# Designing a minibinder for an IPTL-CTERM domain protein

The target is a bacterial IPTL-CTERM protein sorting domain-containing protein.

Target sequence: MKKLIIYIAILLFANVAMRADWGLFEAMISTQPVYNITNNSAISGGSINLTVDDNDVTEKGVVWSTSTMPTTLVNNGITEQGPGPTSGNSTIFASNLTGMQLGTKYYVRAYMVNVDGTFYGQQRIFTTIPTLGEWGLIALGLLFASFGGWFVMRKMM

Starting binder sequence: GYEFEKVSDDIFYVYIYDGDILKHVIRGERQSPTAVTLEILNADGDILATVDFPVSRLERVLRMVINRLQ

A model of the two together, with the target as the first chain:
Amino acid sequence: MKKLIIYIAILLFANVAMRADWGLFEAMISTQPVYNITNNSAISGGSINLTVDDNDVTEKGVVWSTSTMPTTLVNNGITEQGPGPTSGNSTIFASNLTGMQLGTKYYVRAYMVNVDGTFYGQQRIFTTIPTLGEWGLIALGLLFASFGGWFVMRKMM
Amino acid sequence: GYEFEKVSDDIFYVYIYDGDILKHVIRGERQSPTAVTLEILNADGDILATVDFPVSRLERVLRMVINRLQ
């Protein structure tokens, strides 16, 4: 019975339009897109929008991991970007994700802390550049086609 | 509007509607005697946000989330 309401709600939803947050709802915290992805780094960040009823942010940043839904307590990396905004205010911050493994899938979330708890934005997923794999594919192709690519490999260095 | 469902002593759901249209689901789970997690979902079941907070803050955090989703 307890999960039946979810199933009924899902079935009823089959005849309504699906809309992602239609209207002017702003998330209290959201995770910024991931960009400038390298083999060991990326840039992300967060957006924080407080009402006058929300408590001041005492710490913010991003967390990332090779496992889904990273937290400030369980992660492969975290930034700590200081307090703010205060109640009724907003901010956007950028975050440097570093120390990553090449060619690896990562999960990232923005977070903020206040006296009520720790709040996380939506999870974003990205993969670092597989630099070693790129070199491996070049070497394999040269082996199959012939080893005339020795000079090419030196130029890529 | 919203509807509440208690699954167990540790798990509950809140369904957020705009008329007859389900917009969001809040899944609450008590992780320990003192810690609670909310998951805020869209109608497709994607997690938009989560909150980790002490059980003493449950009413405040839940009210705040419901108000933002209405």

All structures and binding effects here were computed, and only experiments could confirm them.

## The binder's strands

The first mutant, p.Thr50Ser in binder strand 5, left predicted binding essentially unchanged from its parent, the best design so far. Although the binder shifted, serine kept threonine's hydrogen bond to target Arg109 and its backbone pairing with target Tyr120. Threonine's methyl group seemed dispensable.

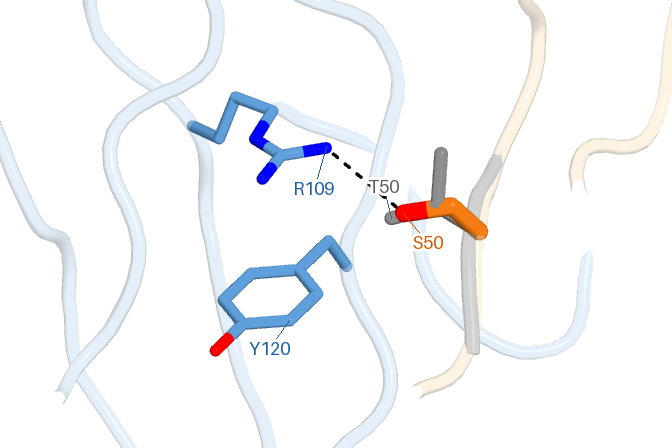
The p.Thr50Ser site by target Arg109 and Tyr120, with the old binder overlaid on the new pose (old side chain gray, new orange, target residues blue). Here and below, any dashes link polar atoms that lie close in one sampled model; the description keeps to bonds found in a majority of the models.

In strand 1, p.Phe4Tyr was computed to be favorable, and this mutant became the parent. Neither ring made lasting contact with the target. The binder repositioned, but the contacts did not explain the gain.

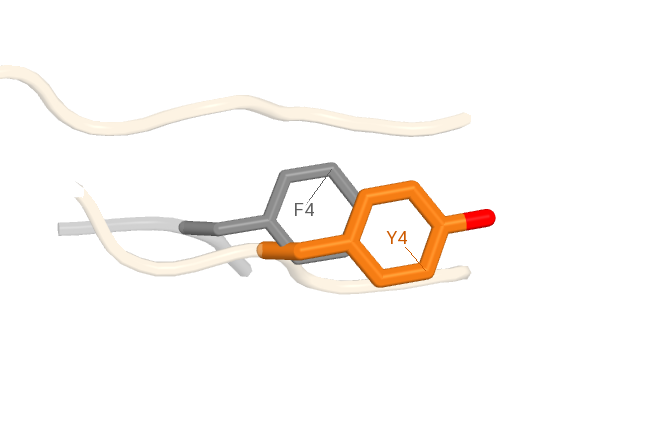
The p.Phe4Tyr site, with no target residue near enough to draw.

## Around target Phe25 and Glu26

Combining p.His24Trp (strand 3), p.Leu48Lys (strand 5) and p.Arg68Tyr (helix) greatly reduced predicted binding. Yet contacts appeared as the binder moved: Trp24 met target Leu24, Lys48 formed a salt bridge with target Glu26, and binder Arg60 and Val61 settled against target Asp116. Tyr68 reached target Thr51 and hydrogen-bonded to target Asp54, but lost arginine's salt bridge there and its bond to the target's Asn49 backbone. New contacts evidently did not guarantee a better design.

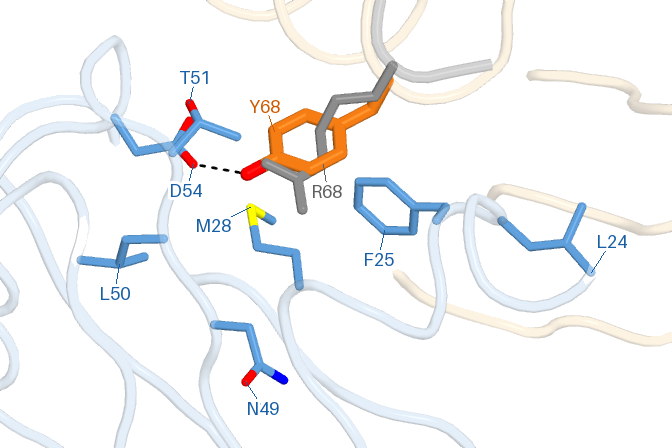
The p.Arg68Tyr site among target Phe25, Met28, Thr51 and Asp54.

A mutant carrying p.Leu48Phe, p.Pro54Ala and p.Leu69Asn was computed to be strongly unfavorable. Phe48 kept leucine's contacts with target Glu26 and Gln122, while Ala54, also in strand 5, lost a faint touch on target Asp116. In the helix, polar Asn69 only grazed target Phe25, where leucine had rested. That lost hydrophobic contact may have contributed, though it was not tested separately.

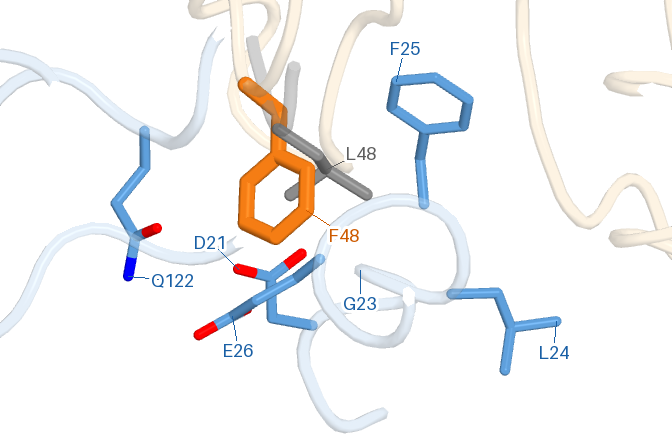
The p.Leu48Phe site near target Phe25, Glu26 and Gln122, with the old binder overlaid on the new pose.

Alone, p.Leu48Lys was expected to hurt binding severely. The backbone bond to target Gln122 survived, but the side chain left target Glu26, and binder Leu69 lost target Phe25 as the binder moved. Lysine fared poorly with or without a salt bridge, suggesting that leucine's compact, nonpolar shape mattered more than complementary charge.

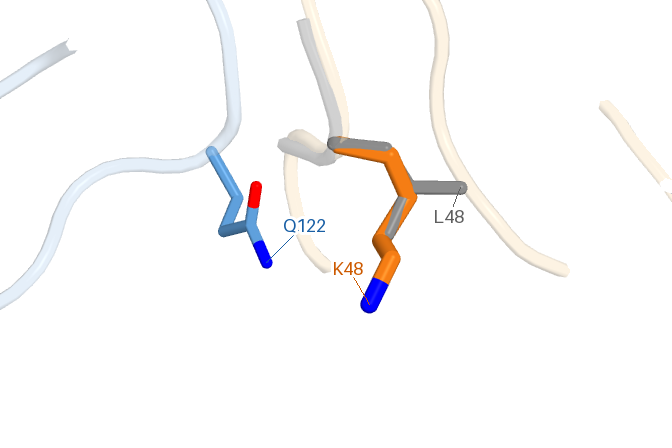
The p.Leu48Lys site beside target Gln122, with the old binder overlaid on the new pose.

Predicted binding improved with p.Ala49Gly, which was carried forward. Alanine had leaned on target Phe25, whereas glycine lay lightly along target Tyr120, Gly121 and Gln122; binder Asp52 also lost its packing against Tyr120. Removing the methyl may have let strand 5 seat more comfortably against the target.

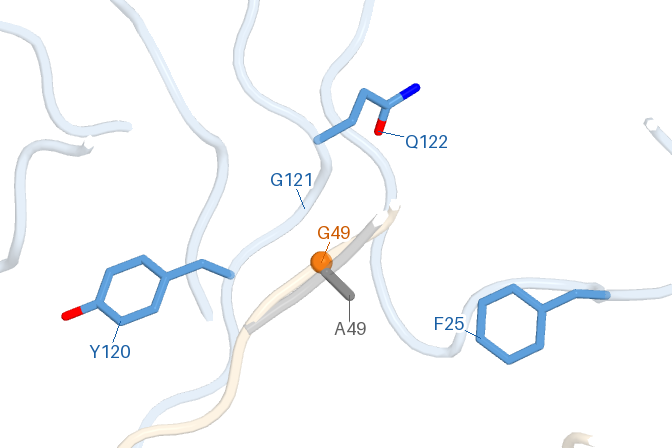
The p.Ala49Gly site with target Phe25, Tyr120, Gly121 and Gln122.

## The helix and the sheet

The helix mutation p.Asn67Ser had no appreciable effect on predicted binding. Neither small polar side chain steadily engaged the target, so the parent was kept.

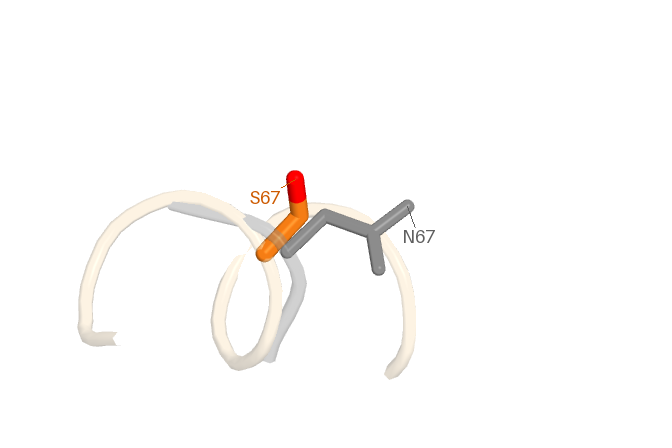
The p.Asn67Ser site, with no target residue within drawing range.

Tried on the Tyr4/Gly49 parent, p.Thr50Ser was computed to be neutral again. The hydrogen bonds to target Arg109 and Tyr120 persisted, consistent with either hydroxyl-bearing residue serving here.

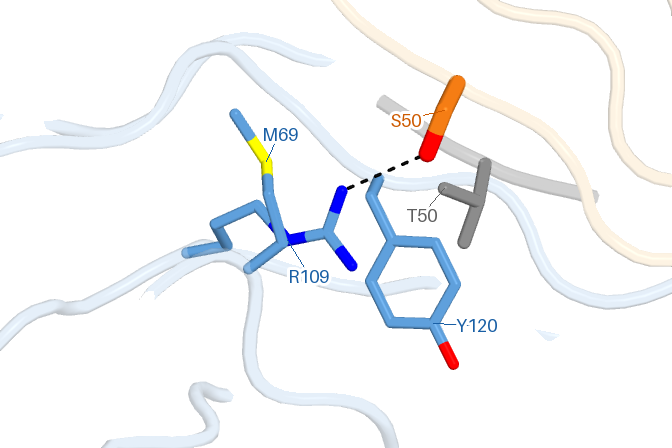
The p.Thr50Ser site with target Met69, Arg109 and Tyr120.

With p.His24Asp, predicted binding fell sharply. Histidine had only brushed target Phe25, yet the mutant could not be placed reliably on the target. Putting a charge beside a hydrophobic patch, or disturbing strand 3, might have been costly, but the contacts could not establish a cause.

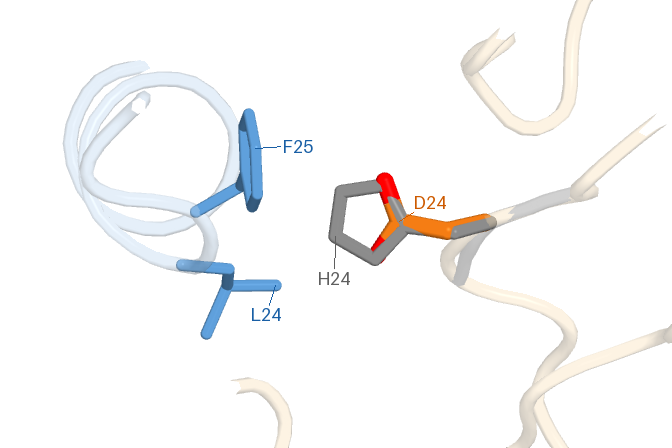
The p.His24Asp site near target Leu24 and Phe25, with the mutant overlaid on the earlier pose.

The helix mutation p.Arg60Met was computed to be unfavorable. Arginine had formed a salt bridge with target Asp116 and a hydrogen bond to the target's Asp53 backbone. Uncharged methionine could supply neither and merely skimmed Asp116, while binder Arg68 lost a bond to the target's Glu26 backbone. This acidic region appeared to want a positive partner.

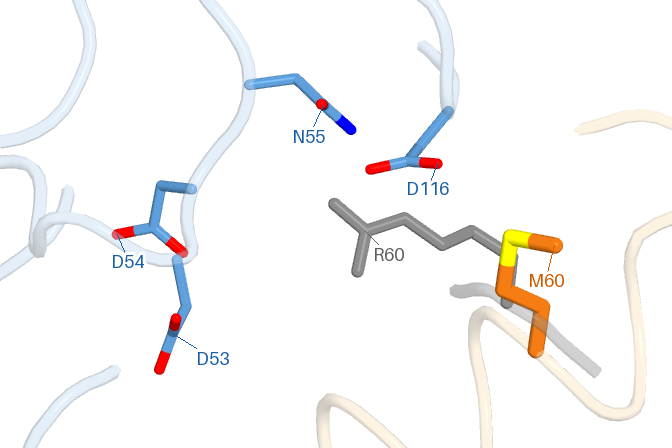
The p.Arg60Met site with target Asp53, Asp54, Asn55 and Asp116.

Together, p.Gly49Asp, p.Asp52Glu and p.Leu69Val were expected to hurt binding greatly. No trustworthy binding arrangement emerged, so new contacts could not be read. In the parent, Gly49 had lain along the target, Asp52 had paired with target Thr118 through the backbone, and Leu69 had met target Phe25. Crowding at position 49 was one possible cause among several.

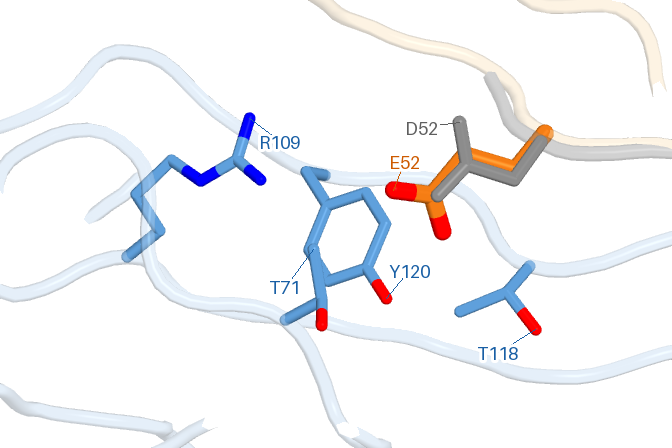
The p.Asp52Glu site near target Arg109, Thr118 and Tyr120, with the mutant overlaid on the earlier pose.

## Facing target Met28, Asp54 and Asp116

The combination of p.Phe53Ala, p.Met64Ile and p.Arg68Tyr improved predicted binding and became the parent. Ala53 in strand 5 stayed marginally in contact with target Asp116 and Gly117. In the helix, Ile64 gave up methionine's packing against target Met28 and Phe119, retaining only light contacts.

Tyr68 lost arginine's salt bridge to target Asp54 and its bond to the target's Glu26 backbone. However, it lay against target Met28, Thr51 and Asp54, hydrogen-bonding to Asp54 and the backbones of Asn49 and Thr51. Binder Leu48 and Val61 also gained contact with target Glu26 and Asp116, respectively. A ring tipped with a hydroxyl plausibly suited this mixed surface, but Tyr68 had also appeared in a poor mutant, so the credit belonged to the combination.

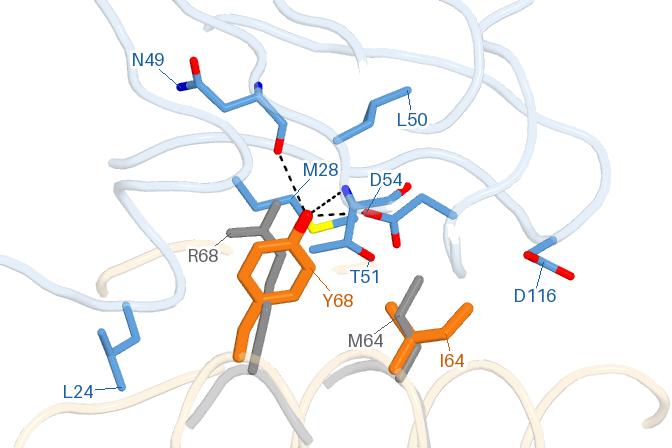
The p.Arg68Tyr and p.Met64Ile sites near target Met28, Asn49, Thr51 and Asp54, with the old binder overlaid on the new pose.

Introducing p.Leu48Glu, p.Asp52Tyr and p.Arg60His reduced predicted binding substantially. Positions 48 and 52 kept their backbone bonds, but Glu48 lost contact with the like-charged target Glu26. Shorter, largely neutral His60 lost the salt bridge to target Asp116, and binder Arg57 came away from target Val115. The losses at 48 and 60 echoed the single mutants, though their shares could not be separated.

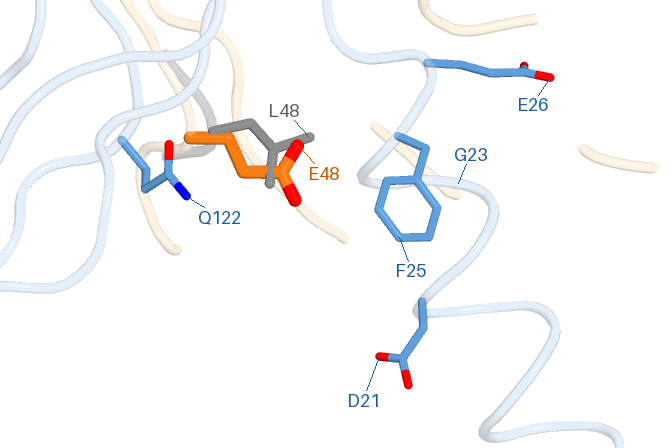
The p.Leu48Glu site near target Phe25, Glu26 and Gln122.

## The Phe25 patch and other strand and loop positions

On its own, p.Leu48Phe was computed to be unfavorable. The ring met target Phe25 instead of Glu26, while the backbone still bonded to target Gln122. Hydrophobicity alone was apparently insufficient, and leucine's size and shape probably counted too.

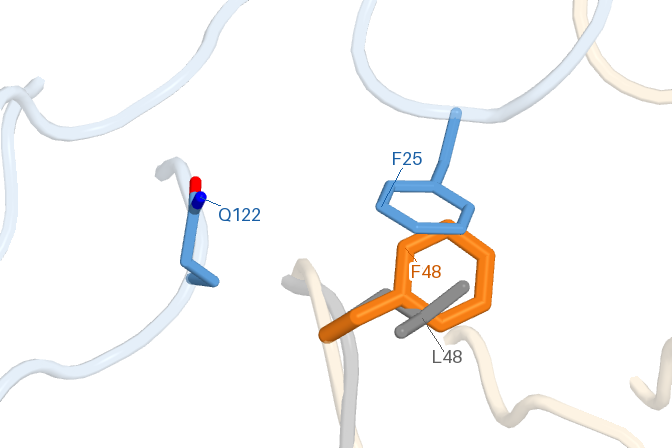
The p.Leu48Phe site with target Phe25 and Gln122, the old binder overlaid on the new pose.

Predicted binding was about the same after p.Ile40Met in strand 4, and the parent stayed. Methionine lost isoleucine's contact with target Phe25, suggesting that this particular contact contributed little.

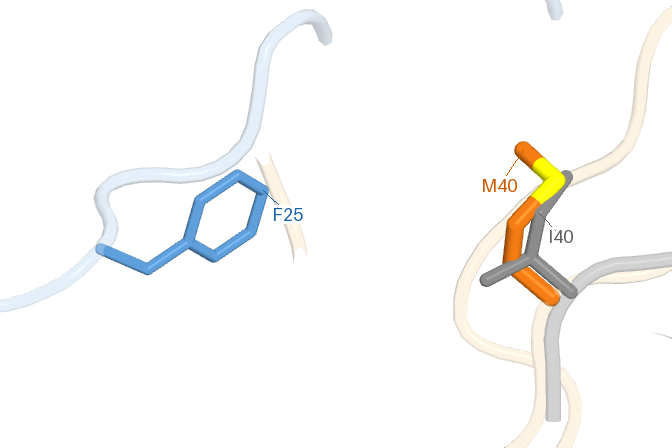
The p.Ile40Met site beside target Phe25.

In strand 2, p.Tyr17Ile was expected neither to help nor to hurt. Neither residue held a stable contact with the target, and the mutation was not retained.

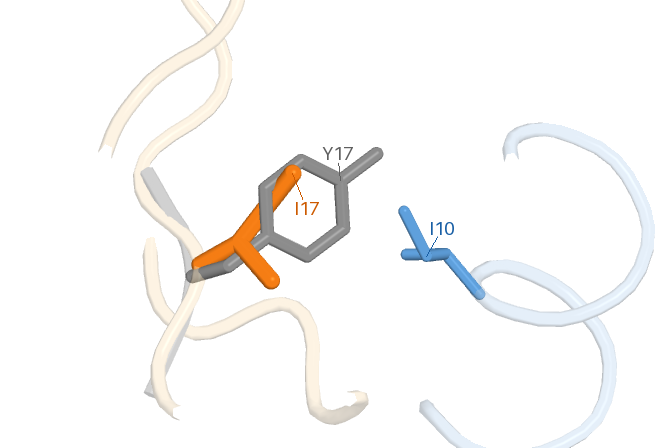
The p.Tyr17Ile site near target Ile10, with the old binder overlaid on the new pose.

The mutant with p.Ile40Leu, p.Ile64Thr and p.Leu69Val had reduced predicted binding. Thr64 rested against target Met28, but Leu40 and Val69 both lost target Phe25, and binder Leu48 left target Glu26. Since position 40 had tolerated losing its contact, the helix mutations were likelier causes. Valine is shorter than leucine and, like threonine, less suited to helices.

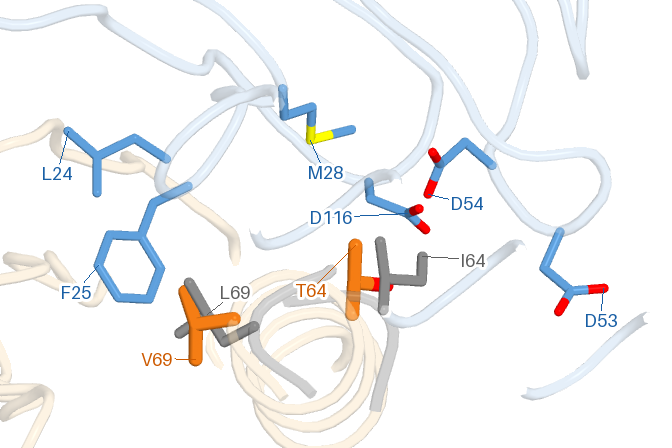
The p.Ile64Thr and p.Leu69Val sites near target Phe25, Met28 and Asp54.

The loop mutation p.Asp46Gln left predicted binding much as it was. Neither residue engaged the target consistently, so removing the charge made little apparent difference.

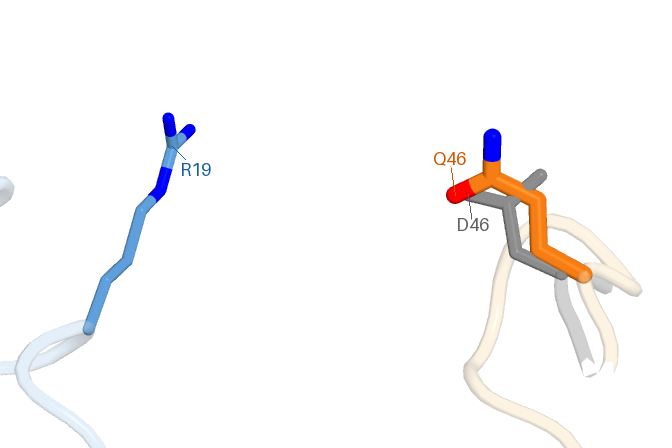
The p.Asp46Gln site near target Arg19.

## The interface as a whole

The best design carried p.Phe4Tyr, p.Ala49Gly, p.Phe53Ala, p.Met64Ile and p.Arg68Tyr. Its interface was modelled with confidence, and its predicted binding was greatly improved over the start.

Final binder sequence: GYEYEKVSDDIFYVYIYDGDILKHVIRGERQSPTAVTLEILNADGDILGTVDAPVSRLERVLRIVINYLQ

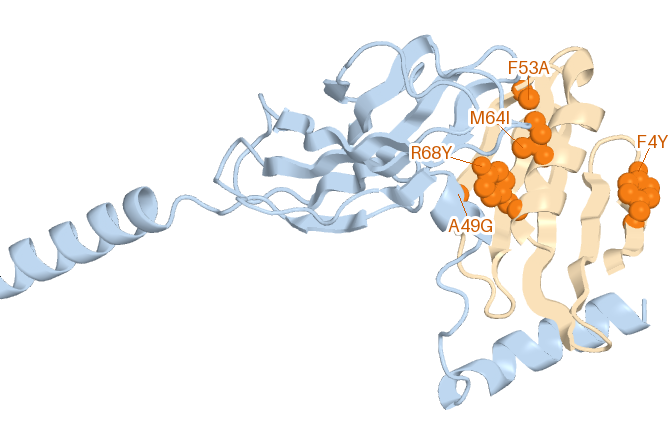
The final complex, with the target pale blue, the binder pale orange and side chains that differ from the start as orange spheres.

The predictions favored an interface built on strand pairing, with binder residues 48, 50 and 52 bonded through their backbones to target Gln122, Tyr120 and Thr118. Along this strand, they preferred leucine at 48 and glycine at 49, and accepted threonine or serine at 50 opposite target Arg109.

Beside the strand, the favored design covered target Phe25 with nonpolar Ile40, Val51, Val65 and Leu69, with Val51 also meeting target Phe119 and Ile47 meeting target Met69. Binder Arg57 and Arg60 complemented target Asp116. Tyr68 bridged target Met28 and the polar region around Asp54, a choice supported only alongside Ala53 and Ile64. Tyr4 was favored for reasons the contacts left unclear.

The predictions argued against lysine or phenylalanine at binder position 48, aspartate at 24, and losing the positive charge at 60. Glutamate at 48, aspartate at 49 and smaller residues at 69 also looked risky, although these were tested only in combinations.